Target (surface-adhesin protein E-like domain-containing protein, bacterial): MKTPPAAIALLLISEAALCGSWSYIGGAYPHAAFIESTTILDEGQNTKGFWLAMVNVDKSLPFDTVVNYVQVDCHQRQLRALQSDFYLRGKRMGGDVIPTLWQHIIPDSMGESYLLFVCQKYDPMNYAIPDTPAMELWKIAQPLIKNNK

Starting binder (a 92-residue minibinder): MLTRRATVVGAEEIIDERGRPRVRLTVRDDDGEHDLAVSGDAEFLRQLIGSTVYVLAQDDDAESLDDLDADFQIVFERNGKLKAIQASPLAN

Predicted complex (target, then binder):
Amino acid sequence: MKTPPAAIALLLISEAALCGSWSYIGGAYPHAAFIESTTILDEGQNTKGFWLAMVNVDKSLPFDTVVNYVQVDCHQRQLRALQSDFYLRGKRMGGDVIPTLWQHIIPDSMGESYLLFVCQKYDPMNYAIPDTPAMELWKIAQPLIKNNK
Amino acid sequence: MLTRRATVVGAEEIIDERGRPRVRLTVRDDDGEHDLAVSGDAEFLRQLIGSTVYVLAQDDDAESLDDLDADFQIVFERNGKLKAIQASPLAN
């Protein structure tokens, strides 16, 4: 975002305190992935930005939720994360704003599912958790994650 | 997605196959020892030896750190906060 006060209004709520609509993309136990569908941004040059939440039930980790701001290049089929935020039961545990390198999207991977959802509006799971901050997904998503066992 | 808890057991400055200066970070998990390429301050990374780190990869076909074929993140604690750095598999 290279412009207006709207970007300022969003940055202080970037830790996913916003009540969003989290579309379930899929996952393998002990993980599940969600995309916040109401704030997908067209960033030009075939690139879209979106919030991705990866929730886990692995008790060996010091976080149950990773929230990334992700860019997808819809033409080059590449992804990168611009921001990572870590949560444990609703408490922010840390984060980083150092972009990752662009990564090639492997066919039939979760990355392709993100691309299809964001770039082509393809939503085969057709399930969303409405009106929920990302940091509260850990509790709500447990049945979905455990069902992937 | 692959998430692994591992212990850092080594850090060695290297030049990767593309001529980039990297650090070969050796980590140990339940599957054994794995070499990961990391961009970063070699002095800091050597200070992680003996510490626990967490590997986060988007690769949904991987069942171990040896199976990764794309870049991933290494999460560690610094001053009570979680931080992340990018890594890639050296074996590729």

The site is a face of the target's beta sheet together with the loops and helix around it. The sheet presents Leu52, Met54, Val66, Val70, Leu79 and Phe86, among others. One side is bordered by a loop carrying Leu61, Pro62 and Phe63, and another by a long loop that runs through Gln103 into a helix with Met110, Gly111 and Tyr114. The binder lays strands against this surface and reaches the helix with the loop around its residues 58 to 60.

Every structure here is a computed model, and every binding outcome is a prediction drawn from those models, with nothing measured. Each step is compared with the parent, meaning the best design up to that point.

The first step changes the binder's tyrosine 54 to phenylalanine, and the design ranks lower. Either ring, projecting from strand 4, lies against the target's Leu61 and Pro62. The hydroxyl has no steady hydrogen bond to the target to lose, so the local contacts don't explain the drop, although binder Asp60 does lose its hydrogen bond to the backbone of target Met110. Tyrosine stays.

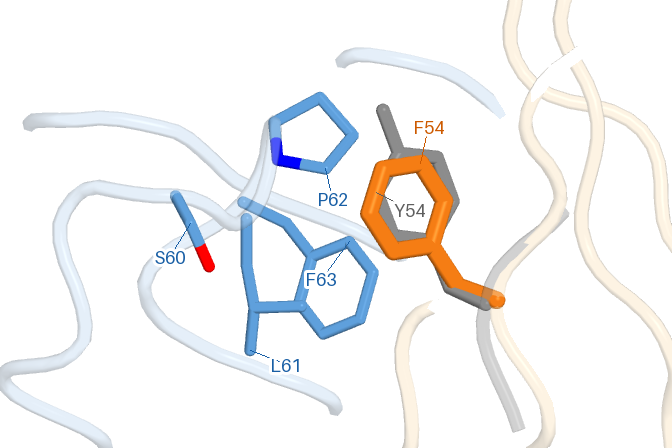
Tyrosine 54 to phenylalanine beside target Leu61, Pro62 and Phe63, with the old side chain in gray, the new one in orange and target residues in blue. Only one of the repeated predictions is pictured each time, with dashes for its possible hydrogen bonds; the text follows the consensus of the predictions, so the two can differ.

Changing aspartate 71 to threonine leaves predicted binding about the same. This loop residue rests on the target's Gln103 and hydrogen bonds to it through its own backbone. Threonine also rests there and bonds through its side chain instead, which looks like an even trade. The edit is not kept.

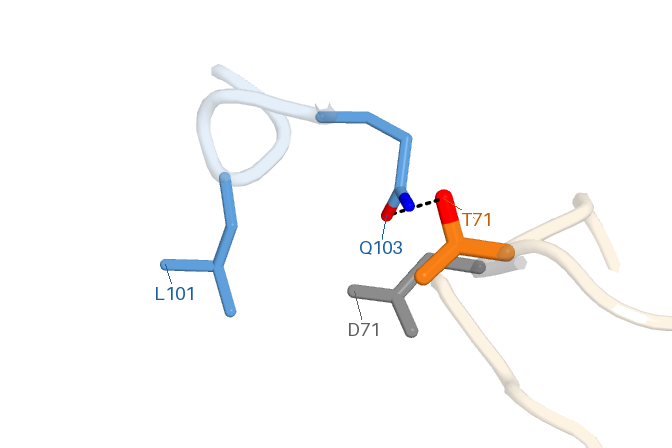
Aspartate 71 to threonine, with target Leu101 and Gln103.

With aspartate 60 to asparagine, computed binding goes up. The aspartate sits against target Ser109 and Met110 and bonds to the Met110 backbone, while the asparagine makes no lasting contact with the target at all. The surroundings shift too: binder Leu56 and Gln58 settle onto target Met54, giving up their respective contacts with Phe63 and Tyr114, and binder Met1 reaches target Ala33.

One possible reading is that removing a charge from a run of aspartates lets the loop sit more comfortably. Target Asp108 is also nearby. This design becomes the parent.

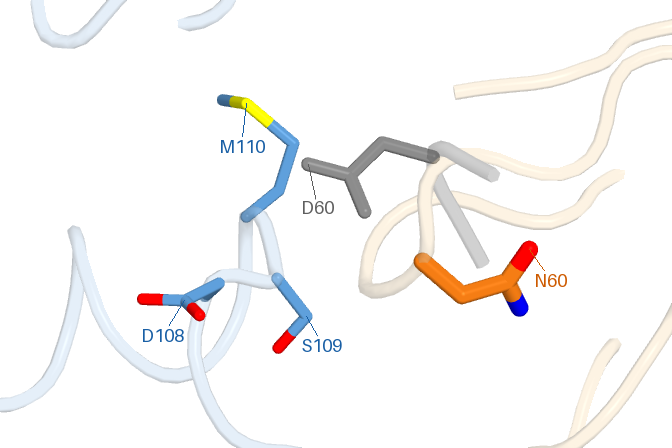
Aspartate 60 to asparagine, with target Asp108, Ser109 and Met110.

Next door, aspartate 59 to phenylalanine gives a better predicted binder. The aspartate only grazes the target around Leu79 and the start of the helix. The phenyl ring nestles against target Val70, Leu79 and Tyr114, and the residue's backbone now hydrogen bonds to Ser109 and to the backbone of Gly111.

A carboxylate is costly to pull out of water onto such a greasy surface, whereas a ring can bury it and perhaps hold the loop in place for those backbone bonds. Phe59 is carried forward.

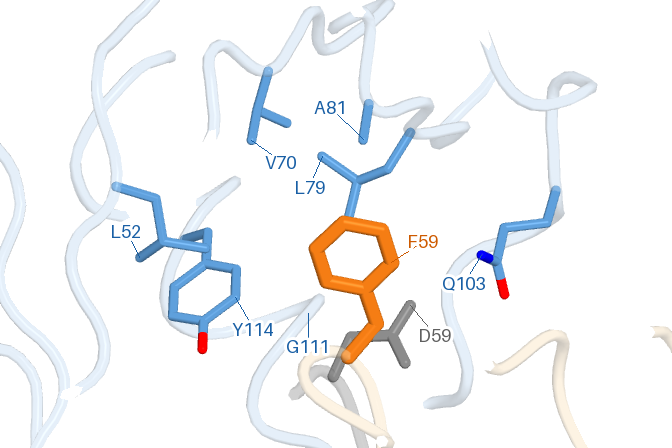
Aspartate 59 to phenylalanine, with target Val70, Leu79, Gly111 and Tyr114.

The next step pairs leucine 56 to tryptophan with leucine 82 to histidine, and predicted binding is reduced. On strand 4, Leu56 contacts target Met54, Val66 and Phe86; the tryptophan loses Phe86 but spreads to Asn56, Leu61 and Phe63. On strand 6, Leu82 fits among target Pro62, Phe63, Phe86 and Met93, with backbone hydrogen bonds to Met93 and Gly95. Histidine loses Pro62 and the bond to Met93, and the salt bridge from binder Lys83 to target Asp96 goes as well.

A polar ring may suit that cluster poorly, but the two edits can't be separated here. Neither is kept.

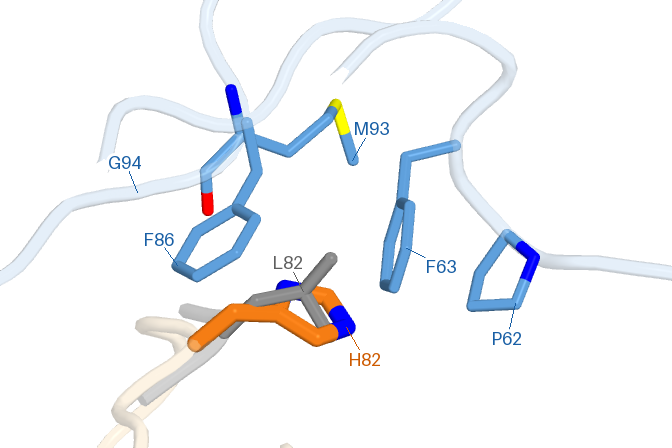
Leucine 82 to histidine, with target Pro62, Phe63, Phe86 and Met93.

Aspartate 71 to threonine is tried on the current parent, and it ranks about level. Threonine keeps the backbone bond to target Gln103, adds a side-chain bond to it and touches Thr100. Extra contacts on an exposed polar loop may be worth little, since water is a good partner too. The parent stands.

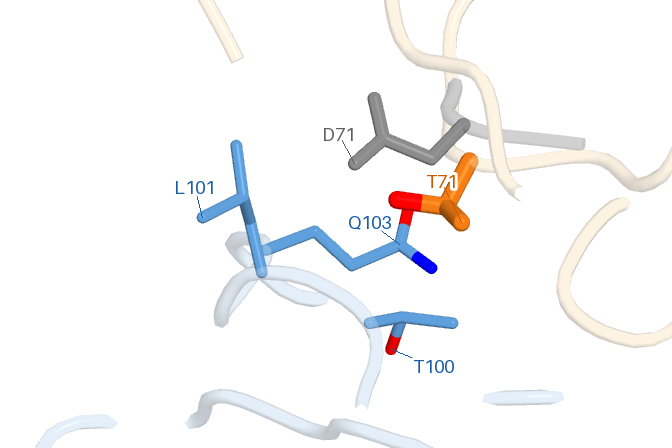
Aspartate 71 to threonine, with target Thr100, Leu101 and Gln103.

Leucine 82 to glutamate is expected to be a much weaker binder. Glutamate still reaches target Phe86 and Met93, but it loses Pro62, Phe63 and the backbone bond to Met93. The damage spreads along the binder strand, where Lys83 loses its salt bridge to target Asp96 and Ala84 leaves target Phe86. Placing a charge among nonpolar side chains probably unseats this stretch, so the edit is dropped.

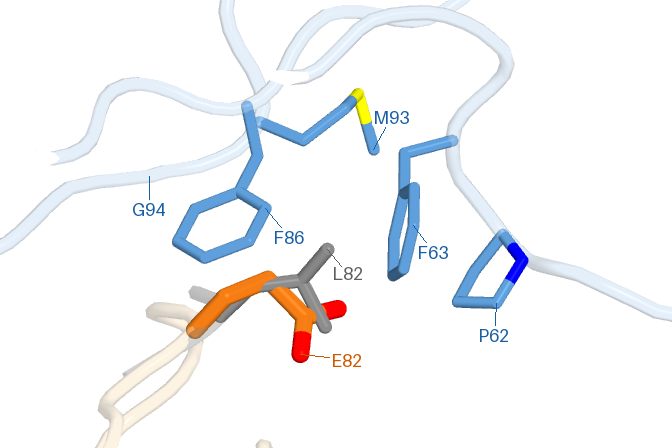
Leucine 82 to glutamate, with target Pro62, Phe63, Phe86 and Met93.

Leucine 82 to glutamine also ranks lower, though by less than glutamate does. The neutral amide preserves the backbone bonds to target Met93 and Gly95 and the contacts with Pro62, Phe86 and Met93, but Phe63 is out of reach. Intact backbone pairing apparently isn't enough, and the side chain's nonpolar bulk seems to count in its own right. Leucine remains.

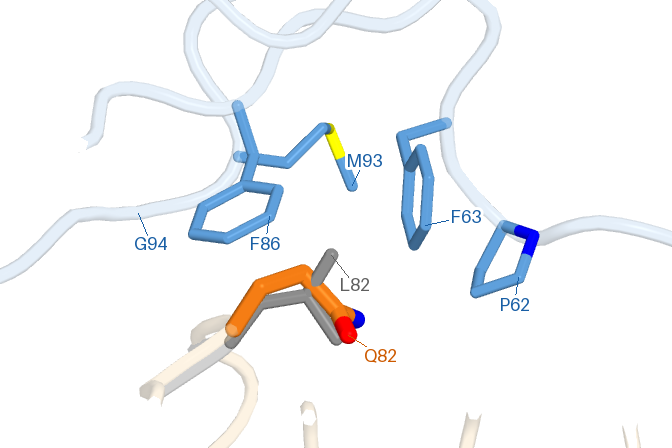
Leucine 82 to glutamine, with target Pro62, Phe63, Phe86 and Met93.

Predicted binding is improved by glutamine 58 to methionine. In the parent, this loop glutamine lies on target Met54 and hydrogen bonds to Asn68. Methionine gives up that bond and instead stretches across Leu52, Met54, Val66 and Asn68, while the binder backbone stays bonded to target Tyr114. Neighboring binder Phe59 also picks up target Arg80.

The sheet here is mostly hydrophobic, so a flexible nonpolar chain of similar length plausibly earns more than the amide's hydrogen bond does. Met58 joins the parent.

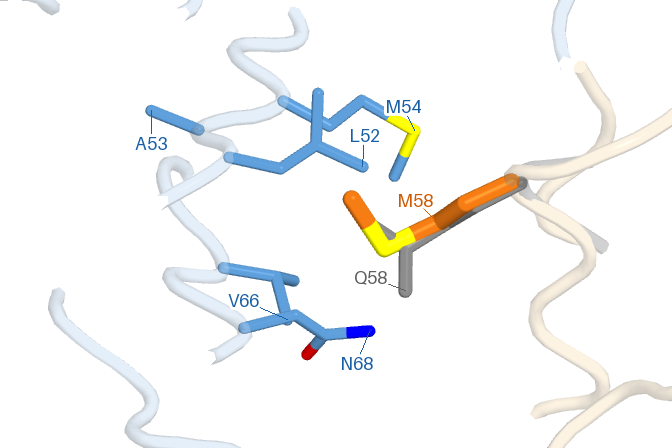
Glutamine 58 to methionine, with target Leu52, Met54, Val66 and Asn68.

Lysine 83 to arginine makes no real difference to computed binding. Both form a salt bridge from strand 6 to target Asp96, and arginine adds some packing against it. Either positive group seems able to do the job, and lysine is retained.

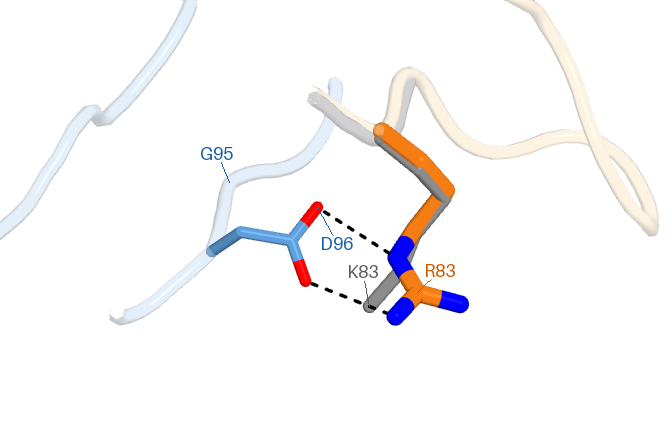
Lysine 83 to arginine, with target Gly95 and Asp96.

Aspartate 71 to threonine comes up again, now with Met58 present, and predicted binding is essentially unchanged. In these models both residues simply lean on target Gln103. Elsewhere, binder Asn60 gains bonds to the backbones of target His104 and Ile106, and packing around target Phe63 and Met54 is reshuffled, with no net benefit. Asp71 stays.

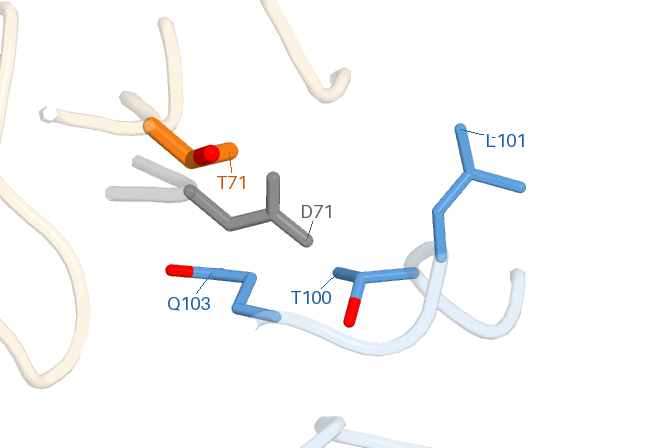
Aspartate 71 to threonine, with target Thr100, Leu101 and Gln103.

With glutamine 86 to valine, the design ranks about the same. Glutamine, on strand 6, touches target Thr100, and valine touches both Thr100 and Ile98. This spot may be too peripheral for a little more nonpolar contact to matter. The edit is not carried forward.

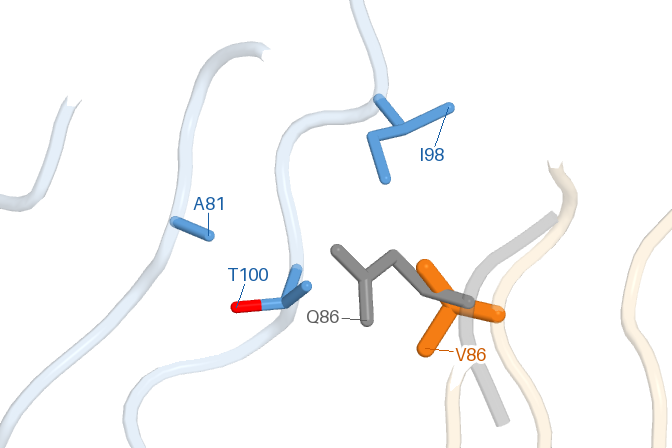
Glutamine 86 to valine, with target Ile98 and Thr100.

Leucine 82 to proline sends computed binding sharply down. Proline touches target Phe86, Met93 and Gly94, but loses Pro62, Phe63 and the backbone bonds to Met93 and Gly95. Farther off, binder Phe59 loses target Arg80 and its bond to Ser109.

Proline is nonpolar, but it is short, has no backbone NH to donate and fits badly in a strand, so it likely spoils the packing and the pairing together. The parent keeps leucine.

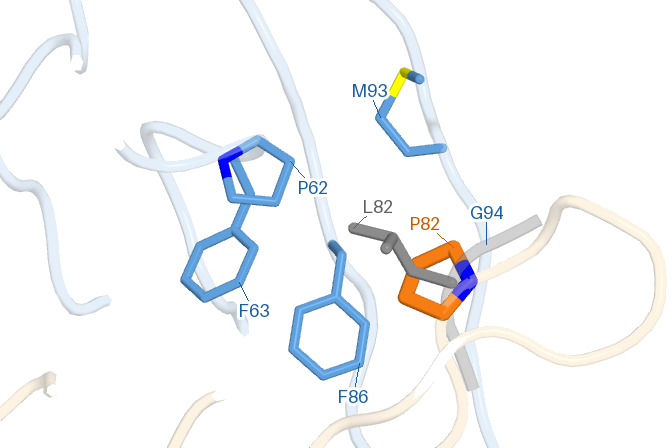
Leucine 82 to proline, with target Pro62, Phe63, Phe86, Met93 and Gly94.

Combining phenylalanine 59 to tyrosine with leucine 82 to arginine yields a far poorer predicted binder. Tyrosine hydrogen bonds to target Asn68 and keeps Leu79 and Tyr114, but it loses Val70, Arg80, Ala81 and the backbone bonds to Ser109 and Gly111. The hydroxyl may be pulling the ring out of its seat. Arginine keeps the strand's backbone bonds but, like every other replacement at 82, loses target Phe63.

Either edit could be costly, and this step can't divide the blame. Both are discarded.

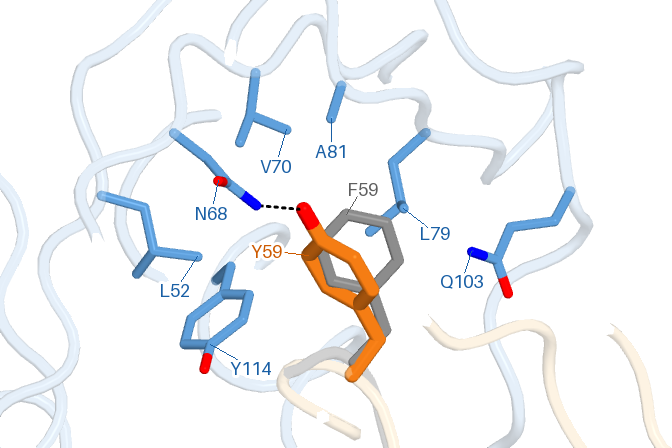
Phenylalanine 59 to tyrosine, with target Asn68, Val70, Leu79, Ala81 and Tyr114.

Combining tyrosine 54 to tryptophan with alanine 70 to isoleucine yields a better predicted binder. Tryptophan stays on target Leu61 and Pro62, loses the contact that tyrosine has with Phe63 in this parent, and hydrogen bonds to the backbone of Ser60, presumably through its indole NH. In the binder's loop, Ala70 only brushes target Ile106, whereas isoleucine lies against Gln103, His104 and Ile106. Binder Arg5 also reaches target Ser60, and binder Val75 reaches target Phe63.

An added hydrogen bond and a filled gap are both reasonable sources of gain, but neither edit is tested alone. They enter the parent together.

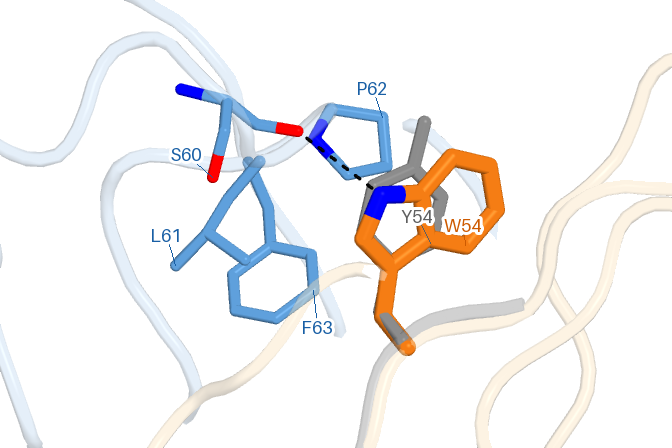
Tyrosine 54 to tryptophan, with target Ser60, Leu61, Pro62 and Phe63.

Phenylalanine 59 to aspartate, together with aspartate 71 to serine, ranks far lower. Aspartate at 59 again only skims the target, and the ring's packing and the backbone bonds to Ser109 and Gly111 are gone. Serine at 71 keeps the packing and backbone bond with target Gln103 but loses the side-chain bond. Binder Met58 also slips off target Val66, and binder Trp54 loses its bond to target Ser60.

Position 59 is the likelier cause, because the opposite edit helps on its own and 71 tolerates threonine, though serine is never tested separately. Neither edit is kept.

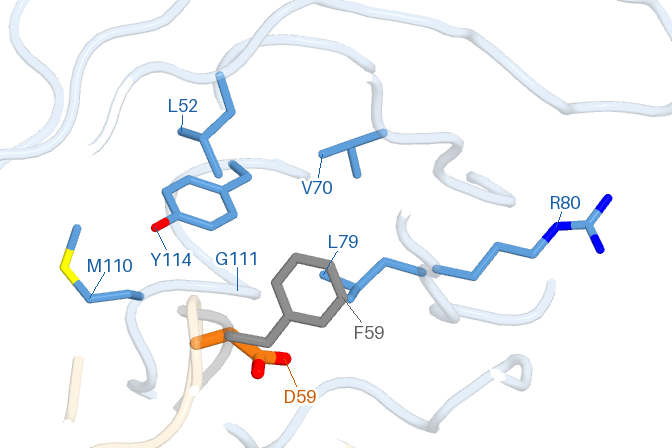
Phenylalanine 59 to aspartate, with target Val70, Leu79, Gly111 and Tyr114.

Valine 75 to asparagine greatly reduces predicted binding. Valine, on strand 5, sits against target Phe63 and Phe86, and asparagine keeps only Phe86. Binder Asp61 also loses its bond to the backbone of target Met110. The amide finds no hydrogen bond partner on the target among these rings, and asparagine is a poorer strand former than valine, so both may contribute. Valine stays.

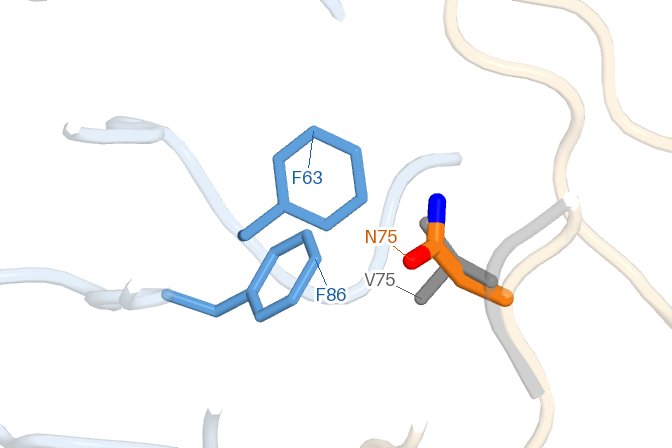
Valine 75 to asparagine, with target Phe63 and Phe86.

The best design overall carries tyrosine 54 to tryptophan, glutamine 58 to methionine, aspartate 59 to phenylalanine, aspartate 60 to asparagine and alanine 70 to isoleucine. It ranks far higher than the start, and its interface is modeled with confidence.

Its sequence: MLTRRATVVGAEEIIDERGRPRVRLTVRDDDGEHDLAVSGDAEFLRQLIGSTVWVLAMFNDAESLDDLDIDFQIVFERNGKLKAIQASPLAN

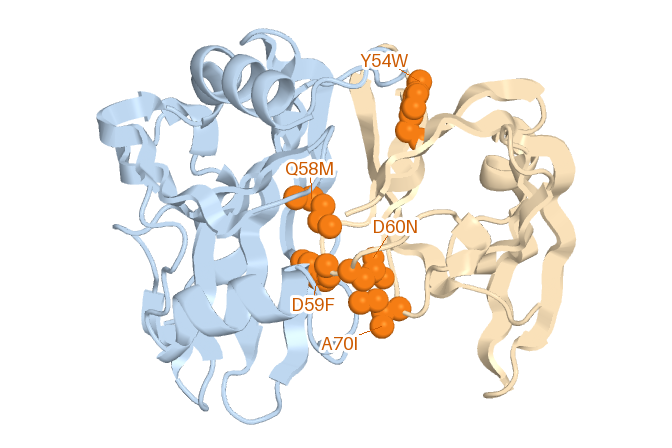
The whole final complex, with the target in pale blue, the binder in pale orange and the side chains that differ from the start as orange spheres.

For this target, the predictions favor nonpolar side chains on two hydrophobic patches. At the target's Phe63 and Phe86, they favor binder Leu82 and Val75, with the backbone of 82 paired to target Met93 and Gly95. On the patch running from target Leu52 and Met54 to Val70, Leu79 and Tyr114, they favor a flexible methionine at binder 58 and a phenyl ring at 59, whose backbone bonds to the start of the helix. Neutral asparagine is preferred to aspartate at 60.

Around the edges, the predictions favor Trp54 and Ile70 as a pair, facing the target's Ser60 to Pro62 and Gln103 to Ile106 respectively. Lysine or arginine at binder 83 serves equally against target Asp96, and the swaps tried singly at 71 and 86 make little difference. The things to avoid are polar or charged side chains at 75 and 82, proline at 82, aspartate at 59 and phenylalanine at 54. Tyrosine at 59 and tryptophan at 56 remain uncertain, since each appears only alongside a replacement of Leu82.